The target is a bacterial plasmid stabilization protein.

Target sequence: MNSAKFDPEAQAEFLSAVMYYEKCQEGLGRRFRLLVESAVQKIVESPFIYRTLKAPFRRYLLPKFPYSIIYSIEPDHIRIIAVAHNKRKPGYWSNRFQNLQKSSDK

Starting minibinder sequence: MKKKKRLFRFYIKRARRMAKRFLREIAREYPRFEGKRKEIEKKLEKRFKEYEKALEKGKVDQPEDGILMDAIDIILEAIREARRFE

In silico complex, binder last:
Amino acid sequence: MNSAKFDPEAQAEFLSAVMYYEKCQEGLGRRFRLLVESAVQKIVESPFIYRTLKAPFRRYLLPKFPYSIIYSIEPDHIRIIAVAHNKRKPGYWSNRFQNLQKSSDK
Amino acid sequence: MKKKKRLFRFYIKRARRMAKRFLREIAREYPRFEGKRKEIEKKLEKRFKEYEKALEKGKVDQPEDGILMDAIDIILEAIREARRFE
């Protein structure tokens, strides 16, 4: 387990949050980006120690920002499913896991 | 090995498209940034092309999270530059 891959929606959430915080205050988006990068590194190093939601989802709660990293442990990588604001509807990201794993039925 | 390359290309494409979208959103909010946006977008496209070339040559093992971080750094630069016009 040596890499992380961001789902498309998680990439968008990450970039959107960085933009939001940097617009609020110069340097704040950079701090957010650094904290997310650090969180992802910690998850990759010790993927099983952080809070389990419902299988297969786990949550890393970011310090200092109201965001969580929602991830799952895949056979050969960590999948970052969401960079989720803590006040969003719980589980709003749950269909993302299903979309990437399903082959097209139609 | 071939399946991994296809997945990496997919992540590169998505990061590229997303970064371009955010640059254009910034330019809509800060219209005088449009000239600088084009410069930054060229830098972004050059970086993504280099990454795609390295991937095709097998010189990159795990490129997709690094390219996302590069895209985020470019967006941070863009916001900083845009605010200097307003």
């Amino acid at each position: 387990m040596n890499s992380a891959k961001f789902d498309p929606e998680a990439q968008a959430e990450f970039l959107s949050a960085v933009m939001y915080y940097e617009k609020c205050q110069e340097g704040l988006g950079r701090r957010f980006r650094l904290l997310v990068e650090s969180a992802v590194q910690k998850i990759v190093e010790s993927p099983f120690i952080y809070r389990t939601l419902k299988a297969p989802f786990r949550r890393y709660l970011l310090p200092k920002f109201p965001y969580s990293i929602i991830y799952s442990i895949e056979p050969d990588h960590i999948r970052i499913i969401a960079v989720a604001h803590n006040k969003r509807k719980p589980g709003y990201w749950s269909n993302r896991f299903q979309n990437l794993q399903k082959s097209s039925d139609k | 090995m071939k399946k991994k390359k296809r997945l990496f290309r997919f992540y590169i494409k998505r990061a590229r498209r997303m970064a371009k979208r955010f640059l254009r959103e910034i330019a809509r909010e800060y219209p005088r940034f449009e000239g600088k946006r084009k410069e930054i977008e060229k830098k972004l496209e050059k970086r993504f092309k280099e990454y795609e070339k390295a991937l095709e040559k097998g010189k990159v093992d795990q490129p997709e999270d690094g390219i996302l971080m590069d895209a985020i750094d470019i967006i941070l630069e863009a916001i900083r530059e845009a605010r200097r016009f307003e």

All structures and effects on binding described here were computed rather than measured.

## Trial 1: L68N+M69I

Both mutations fell in the binder's third helix, where Leu68 rested against the target's Phe6 and Gln11, and Met69 against its Phe14 and Glu37. L68N+M69I likely made a much looser binder than the starting design, which served as the first reference.

The variant could not be placed reliably on the target. Asparagine puts a polar amide where leucine offered hydrocarbon, and isoleucine lacks methionine's flexible reach. Either could have spoiled the fit, and both were dropped.

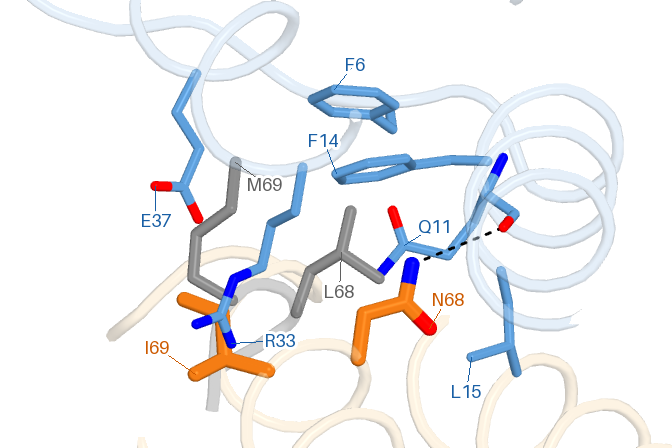
L68N+M69I near the target's Phe6, Gln11, Phe14 and Glu37, with old side chains in gray, new ones in orange and target residues in blue. In every panel, a dashed line is a polar contact in that particular model; some don't hold up in repeat predictions, and the text doesn't count them.

## Trial 2: F8Q

Phe8, in the binder's first helix, only grazed the target's Lys5. When F8Q was modeled, the stability of the complex was essentially unaffected.

Gln8 made no lasting contact with the target, so the aromatic ring had probably contributed little to the interface. The reference kept Phe8.

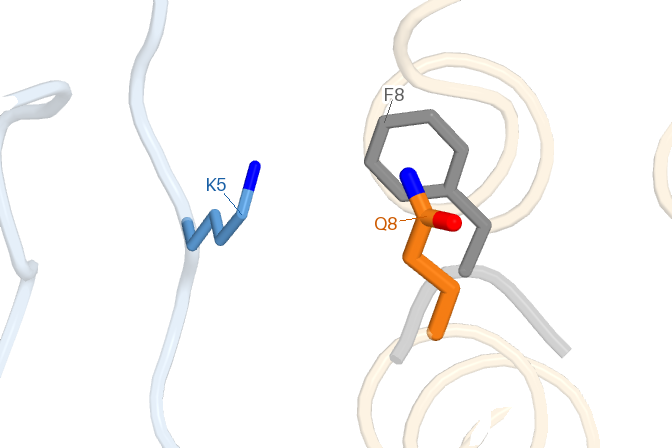
F8Q beside the target's Lys5.

## Trial 3: M18L+Q62H

The binder's Met18, in the first helix, lay against the target's Gln11 and Ala12, while Gln62, in a loop, brushed the target's Asn2, Ser3 and Lys5. In the computational screen, M18L+Q62H was predicted to leave binding about the same.

Leu18 met the target's Ala12 and Leu15, and His62 settled against its Lys5. The pair seems to have traded one set of contacts for a comparable one, and it was not kept.

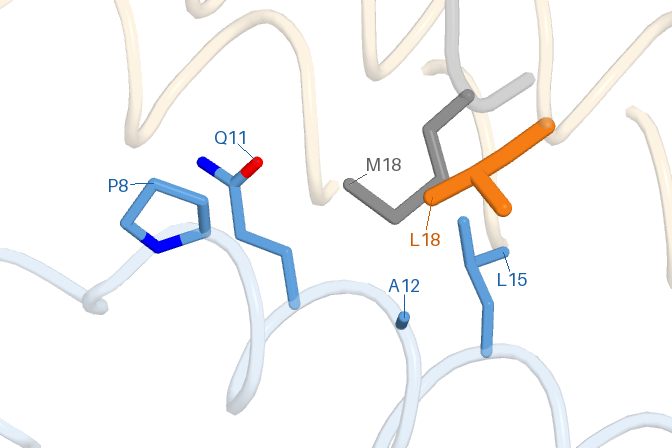
M18L with the target's Pro8, Gln11, Ala12 and Leu15.

## Trial 4: E29K+L68Y

The binder's Glu29, in the first helix, formed a salt bridge with the target's Lys23, and Leu68 sat against the target's Phe6 and Gln11. Against the reference, E29K+L68Y likely lost on binding by a wide margin.

No dependable binding arrangement emerged, and the pair was discarded. Lys29 would set one positive charge against another, while Tyr68 might be too bulky for leucine's space. The trial could not separate these explanations.

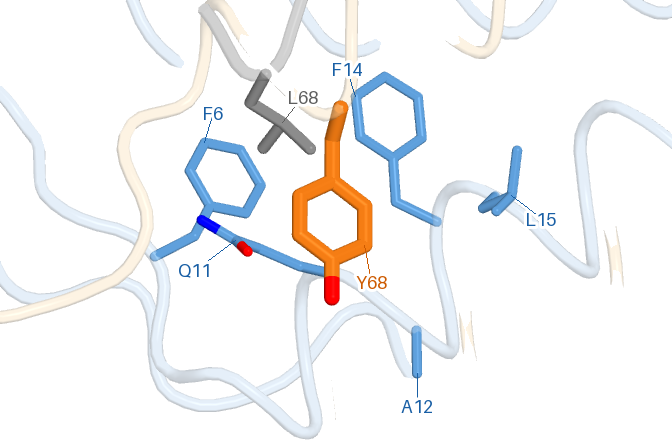
L68Y among the target's Phe6, Gln11, Ala12, Phe14 and Leu15.

## Trial 5: E29Q+L76M

This trial changed Glu29, the partner of the target's Lys23, along with Leu76, which nestled from the binder's third helix against the target's Val18, Glu22, Gly29 and Arg30. After E29Q+L76M, the predicted affinity was lower.

The variant's position on the target was uncertain. Glutamine resembles glutamate but has no charge for a salt bridge, and methionine may fill leucine's niche less snugly. Either or both could have mattered, and the reference stood.

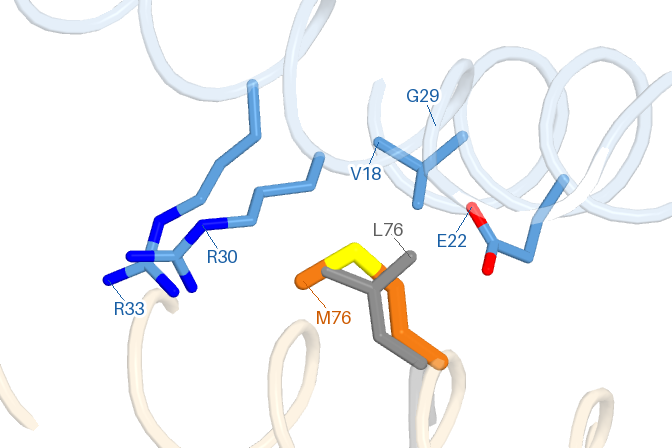
L76M with the target's Val18, Glu22, Gly29, Arg30 and Arg33.

## Trial 6: R14E+A15V

In the binder's first helix, Arg14 leaned on the target's Pro8, and Ala15 lightly touched its Gln11. R14E+A15V likely made a tighter binder than the reference.

Glu14 still lay against Pro8 and Val15 still only skimmed Gln11, so the contacts offered no clear explanation. Reversing a charge may have helped in a helix crowded with lysine and arginine, or valine may have filled space better. Both mutations were carried into the new reference.

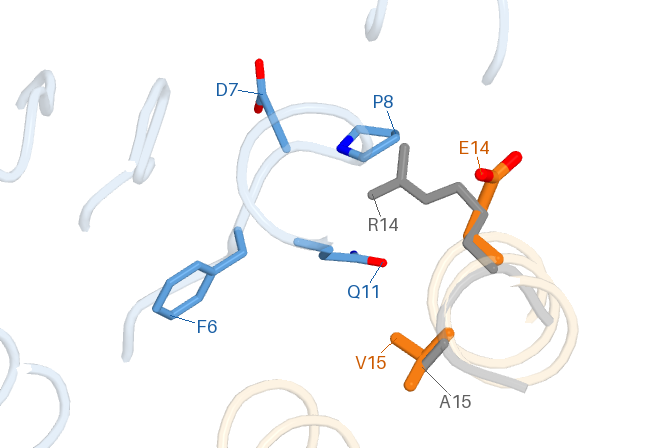
R14E+A15V near the target's Phe6, Asp7, Pro8 and Gln11.

## Trial 7: I72W+I75Y

These positions lay in the middle of the binder's third helix, with Ile72 against the target's Phe14, Leu15, Val18 and Arg33, and Ile75 against its Leu15 and Met19. When I72W+I75Y was modeled, the complex was strongly destabilized.

The model found no convincing way to seat the variant. Hydrophobic surfaces must also match in shape, and one or both large rings probably held the helix away from the target. Neither mutation was kept.

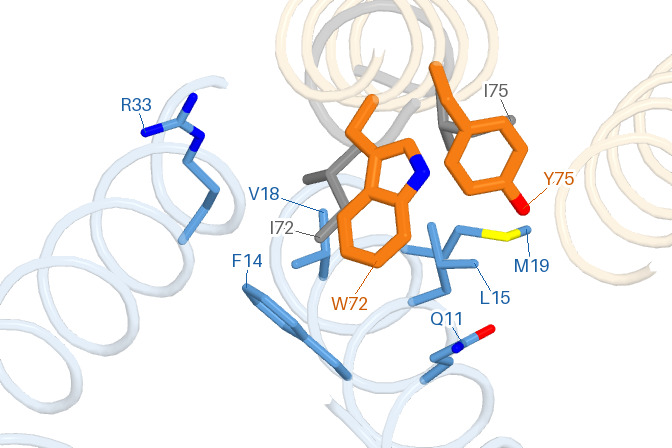
I72W+I75Y laid onto the earlier design's pose, with the target's Gln11, Phe14, Leu15, Val18, Met19 and Arg33.

## Trial 8: I72E

Here the binder's Ile72 was changed alone, at its seat among the target's Phe14, Leu15, Val18 and Arg33. I72E was predicted to weaken binding severely.

Again there was no trustworthy structure of the complex. Glutamate might seem a natural partner for Arg33, but the rest of this site is hydrophobic. Stripping water from a carboxylate there probably cost more than any salt bridge could repay, and Ile72 stayed.

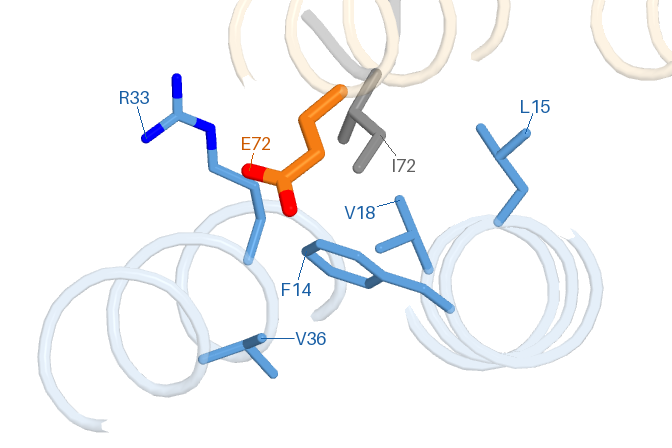
I72E laid onto the earlier design's pose, with the target's Phe14, Leu15, Val18, Arg33 and Val36.

## Trial 9: F22L+I26L

On the binder's first helix, Phe22 covered the target's Leu15, Ser16 and Met19, and Ile26 just reached Met19. Against the reference, F22L+I26L likely tied on binding.

Leu22 held on to Leu15 and Met19 but lost Ser16, while Leu26 met Met19 more fully. The small loss and gain may have canceled, which suggests that this patch accepts more than one hydrophobic arrangement. The reference was unchanged.

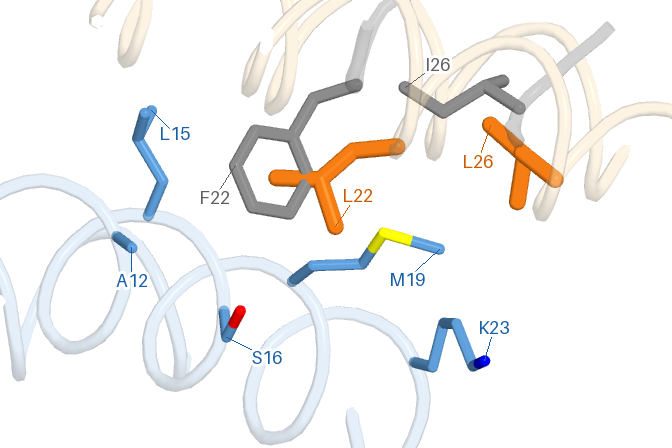
F22L+I26L facing the target's Ala12, Leu15, Ser16, Met19 and Lys23.

## Trial 10: E29Y

This time the binder's Glu29, salt-bridged to the target's Lys23, was the only residue mutated. After E29Y, the computed affinity was lower.

Tyr29 lay against Lys23, but a neutral ring cannot form an ion pair. Lysine, glutamine and tyrosine at this position all removed the negative charge, and all appeared in variants predicted to bind more weakly. Only tyrosine was tested alone, but the pattern pointed to a useful salt bridge, and Glu29 was retained.

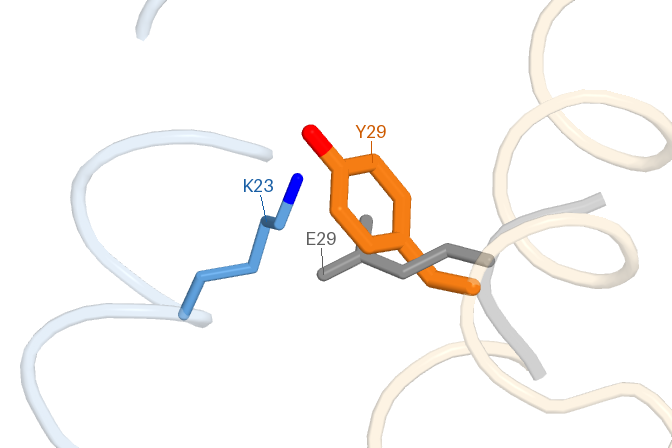
E29Y beside the target's Lys23.

## Trial 11: K2S+E64S

Lys2, at the binder's N-terminus, had no stable contact with the target. Glu64, in the loop before the third helix, lay along the target's Lys5 and formed a salt bridge with it. K2S+E64S likely made the binder tighter than the reference.

Ser2 stayed clear of the target, and Ser64 gave up the salt bridge and only brushed the target's Ala4. However, the binder's Tyr11 and Pro63 picked up contact with Lys5. A smaller residue at 64 may have let its neighbors close in, though Ser2 could also have contributed. The pair joined the reference.

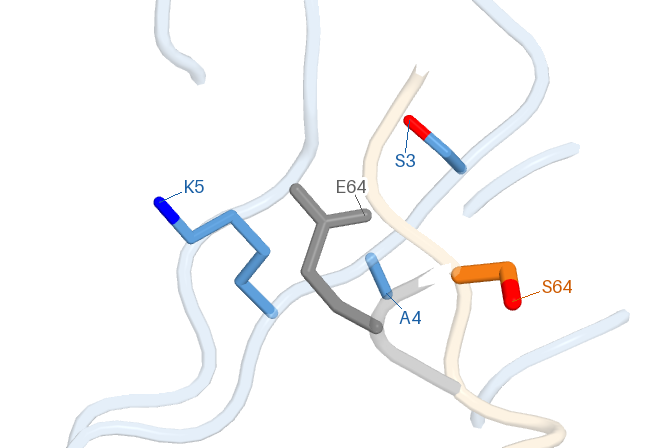
E64S near the target's Ser3, Ala4 and Lys5.

## Trial 12: I72V

The binder's Ile72 still faced the target's Phe14, Leu15, Val18 and Arg33. When I72V was modeled, the complex was greatly stabilized.

Val72 touched the same residues, so the gain did not come from new partners at this position. Valine keeps isoleucine's branched, nonpolar character with one carbon fewer, which may have relieved crowding and let the helix sit more comfortably. A tight hydrophobic site would also explain the poor predictions for glutamate and for the pair containing tryptophan. This variant became the reference.

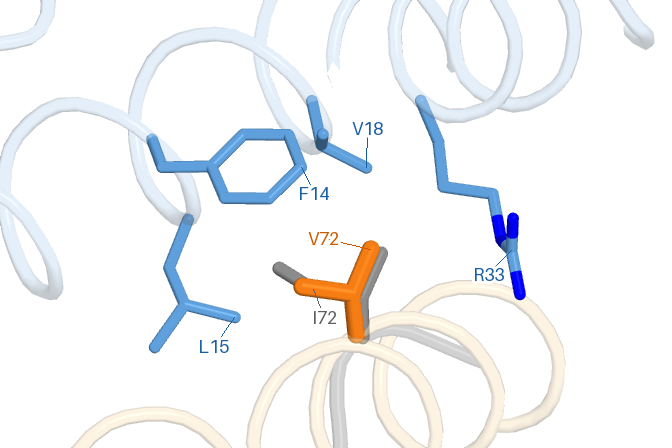
I72V against the target's Phe14, Leu15, Val18 and Arg33.

## Trial 13: K13R+Q62I

Lys13, in the binder's first helix, did not engage the target, while the loop residue Gln62 now rested on the target's Ser3. K13R+Q62I was predicted to leave binding roughly unchanged.

Neither new side chain held a contact, but the binder's Ser64 and Asp65 formed hydrogen bonds to the backbone of the target's Ala4. These may have offset the loss at Ser3. The pair was not adopted.

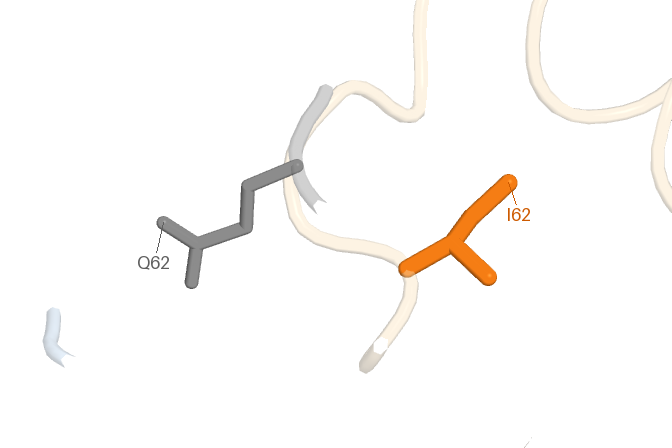
Q62I, with the old binder laid onto the new pose and no target residue close enough to draw.

## Trial 14: K59N+I75V

The binder's Lys59 sat in a loop without a target partner, and Ile75 lay against the target's Leu15 and Met19. Against the reference, K59N+I75V likely came out even on binding.

Asn59 remained unengaged and Val75 kept both contacts, although the binder's Ile79 lost touch with Met19. The trim that had helped at 72 brought no evident gain here, perhaps because there was no crowding to relieve. Both mutations were left behind.

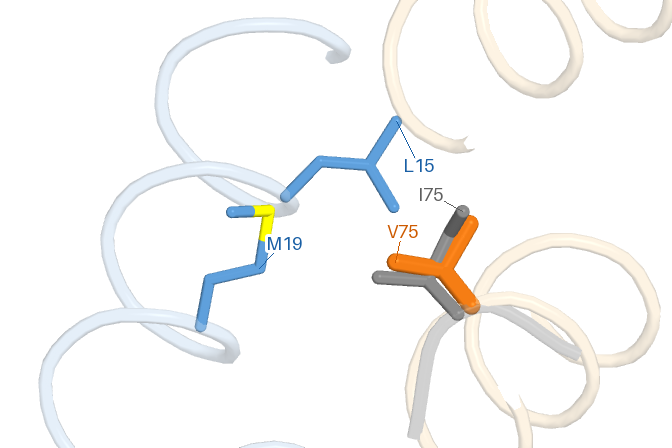
I75V with the target's Leu15 and Met19.

## Trial 15: K59N

The binder's Lys59, which had no lasting hold on the target, was next mutated alone. After K59N, the predicted affinity was about the same.

Asn59 found no partner either. This suggested that the previous tie reflected two nearly neutral mutations rather than opposing effects. The reference kept Lys59.

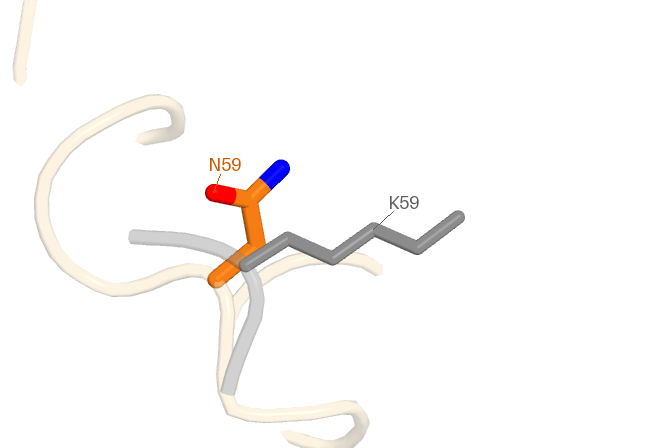
K59N, with no target residue near enough to show.

## Trial 16: K43I+K49R

Lys43 and Lys49 belonged to the binder's second helix, and neither contacted the target consistently. K43I+K49R likely made the binder neither tighter nor looser than the reference.

Ile43 and Arg49 also stayed off the interface, which probably explains why even replacing a charge with a hydrocarbon made little difference. They were not kept.

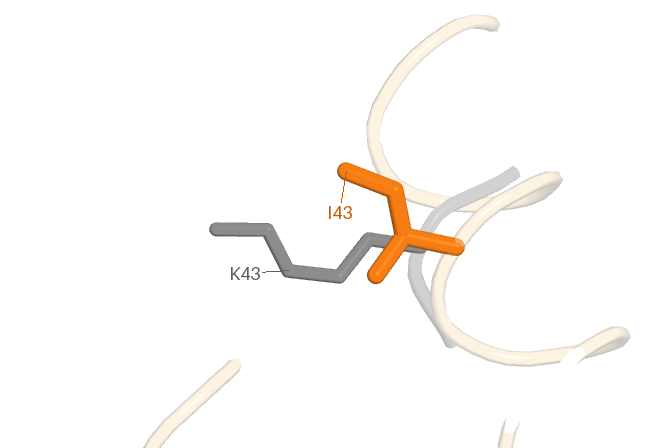
K43I, with no target residue within drawing range.

## Trial 17: R47K

Arg47 was another residue of the binder's second helix with no regular target contact. When R47K was modeled, the complex was about as stable as before.

Lys47 preserved the positive charge and likewise met nothing on the target, so little change would be expected. Arg47 remained.

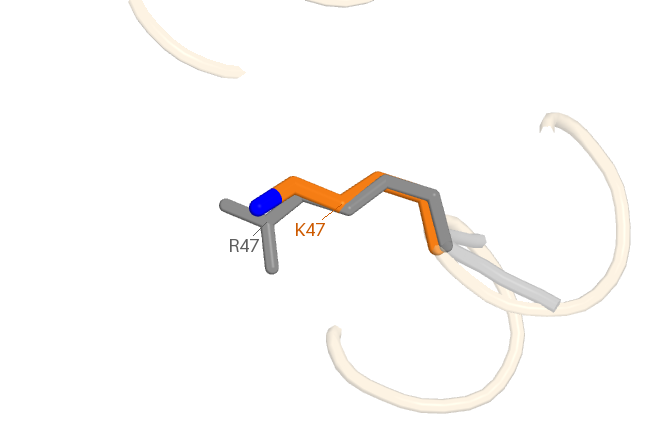
R47K, with no target residue close enough to appear.

## Trial 18: L7E

Leu7, early in the binder's first helix, had no persistent partner on the target. In the screen, L7E was predicted to have little effect on binding.

Glu7 glanced off the target's Lys5 without forming a salt bridge, and the binder's Ile79 lost contact with the target's Met19. Opposite charges loosely paired at an edge probably gain little because water screens them. The mutation was not retained.

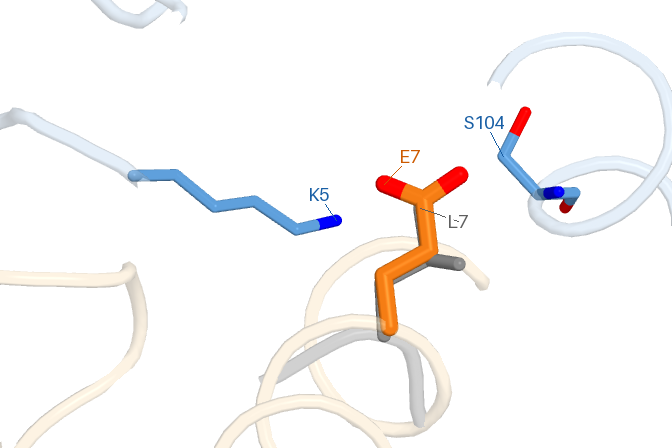
L7E with the target's Lys5 and Ser104.

## What the target wants from a binder

The best design came from trial 12 and carried K2S+R14E+A15V+E64S+I72V. It was predicted to bind far better than the starting design, with a confidently modeled interface.

Final sequence: MSKKKRLFRFYIKEVRRMAKRFLREIAREYPRFEGKRKEIEKKLEKRFKEYEKALEKGKVDQPSDGILMDAVDIILEAIREARRFE

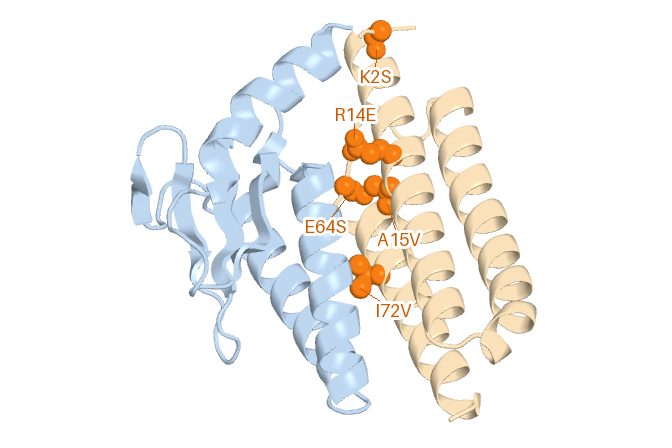
The final complex, with the target in pale blue, the binder in pale orange and side chains that differ from the start as orange spheres.

The predictions favor a binder that covers the target's Phe14, Leu15, Val18 and Met19 with well-fitted hydrophobic side chains. The clearest preference was at binder position 72, where small, nonpolar valine did best. Leu68, Met69 and Leu76 flank it and look worth preserving, although they were only mutated in pairs. Binder positions 18, 22, 26 and 75 seem more forgiving, having accepted conservative hydrophobic swaps.

Around that core, the predictions favor a negative charge at binder position 29, facing the target's Lys23. The final model also paired the binder's Asp73 with the target's Arg33, and hydrogen-bonded the binder's Arg83 to the target's backbone at Glu22 and Lys23, though neither position was mutated. At the other end, the binder's Glu14 hydrogen-bonded to the target's Gln11, and the binder's Tyr11 and Pro63 lay against the target's Lys5. The salt bridge from binder position 64 to that lysine appeared dispensable.

The predictions argue against burying a charge at binder position 72 or removing the one at 29. Paired mutations also caution against large aromatic rings at 68, 72 and 75, and a polar residue at 68. Changes to the second helix, which stayed off the interface, offered no predicted gain.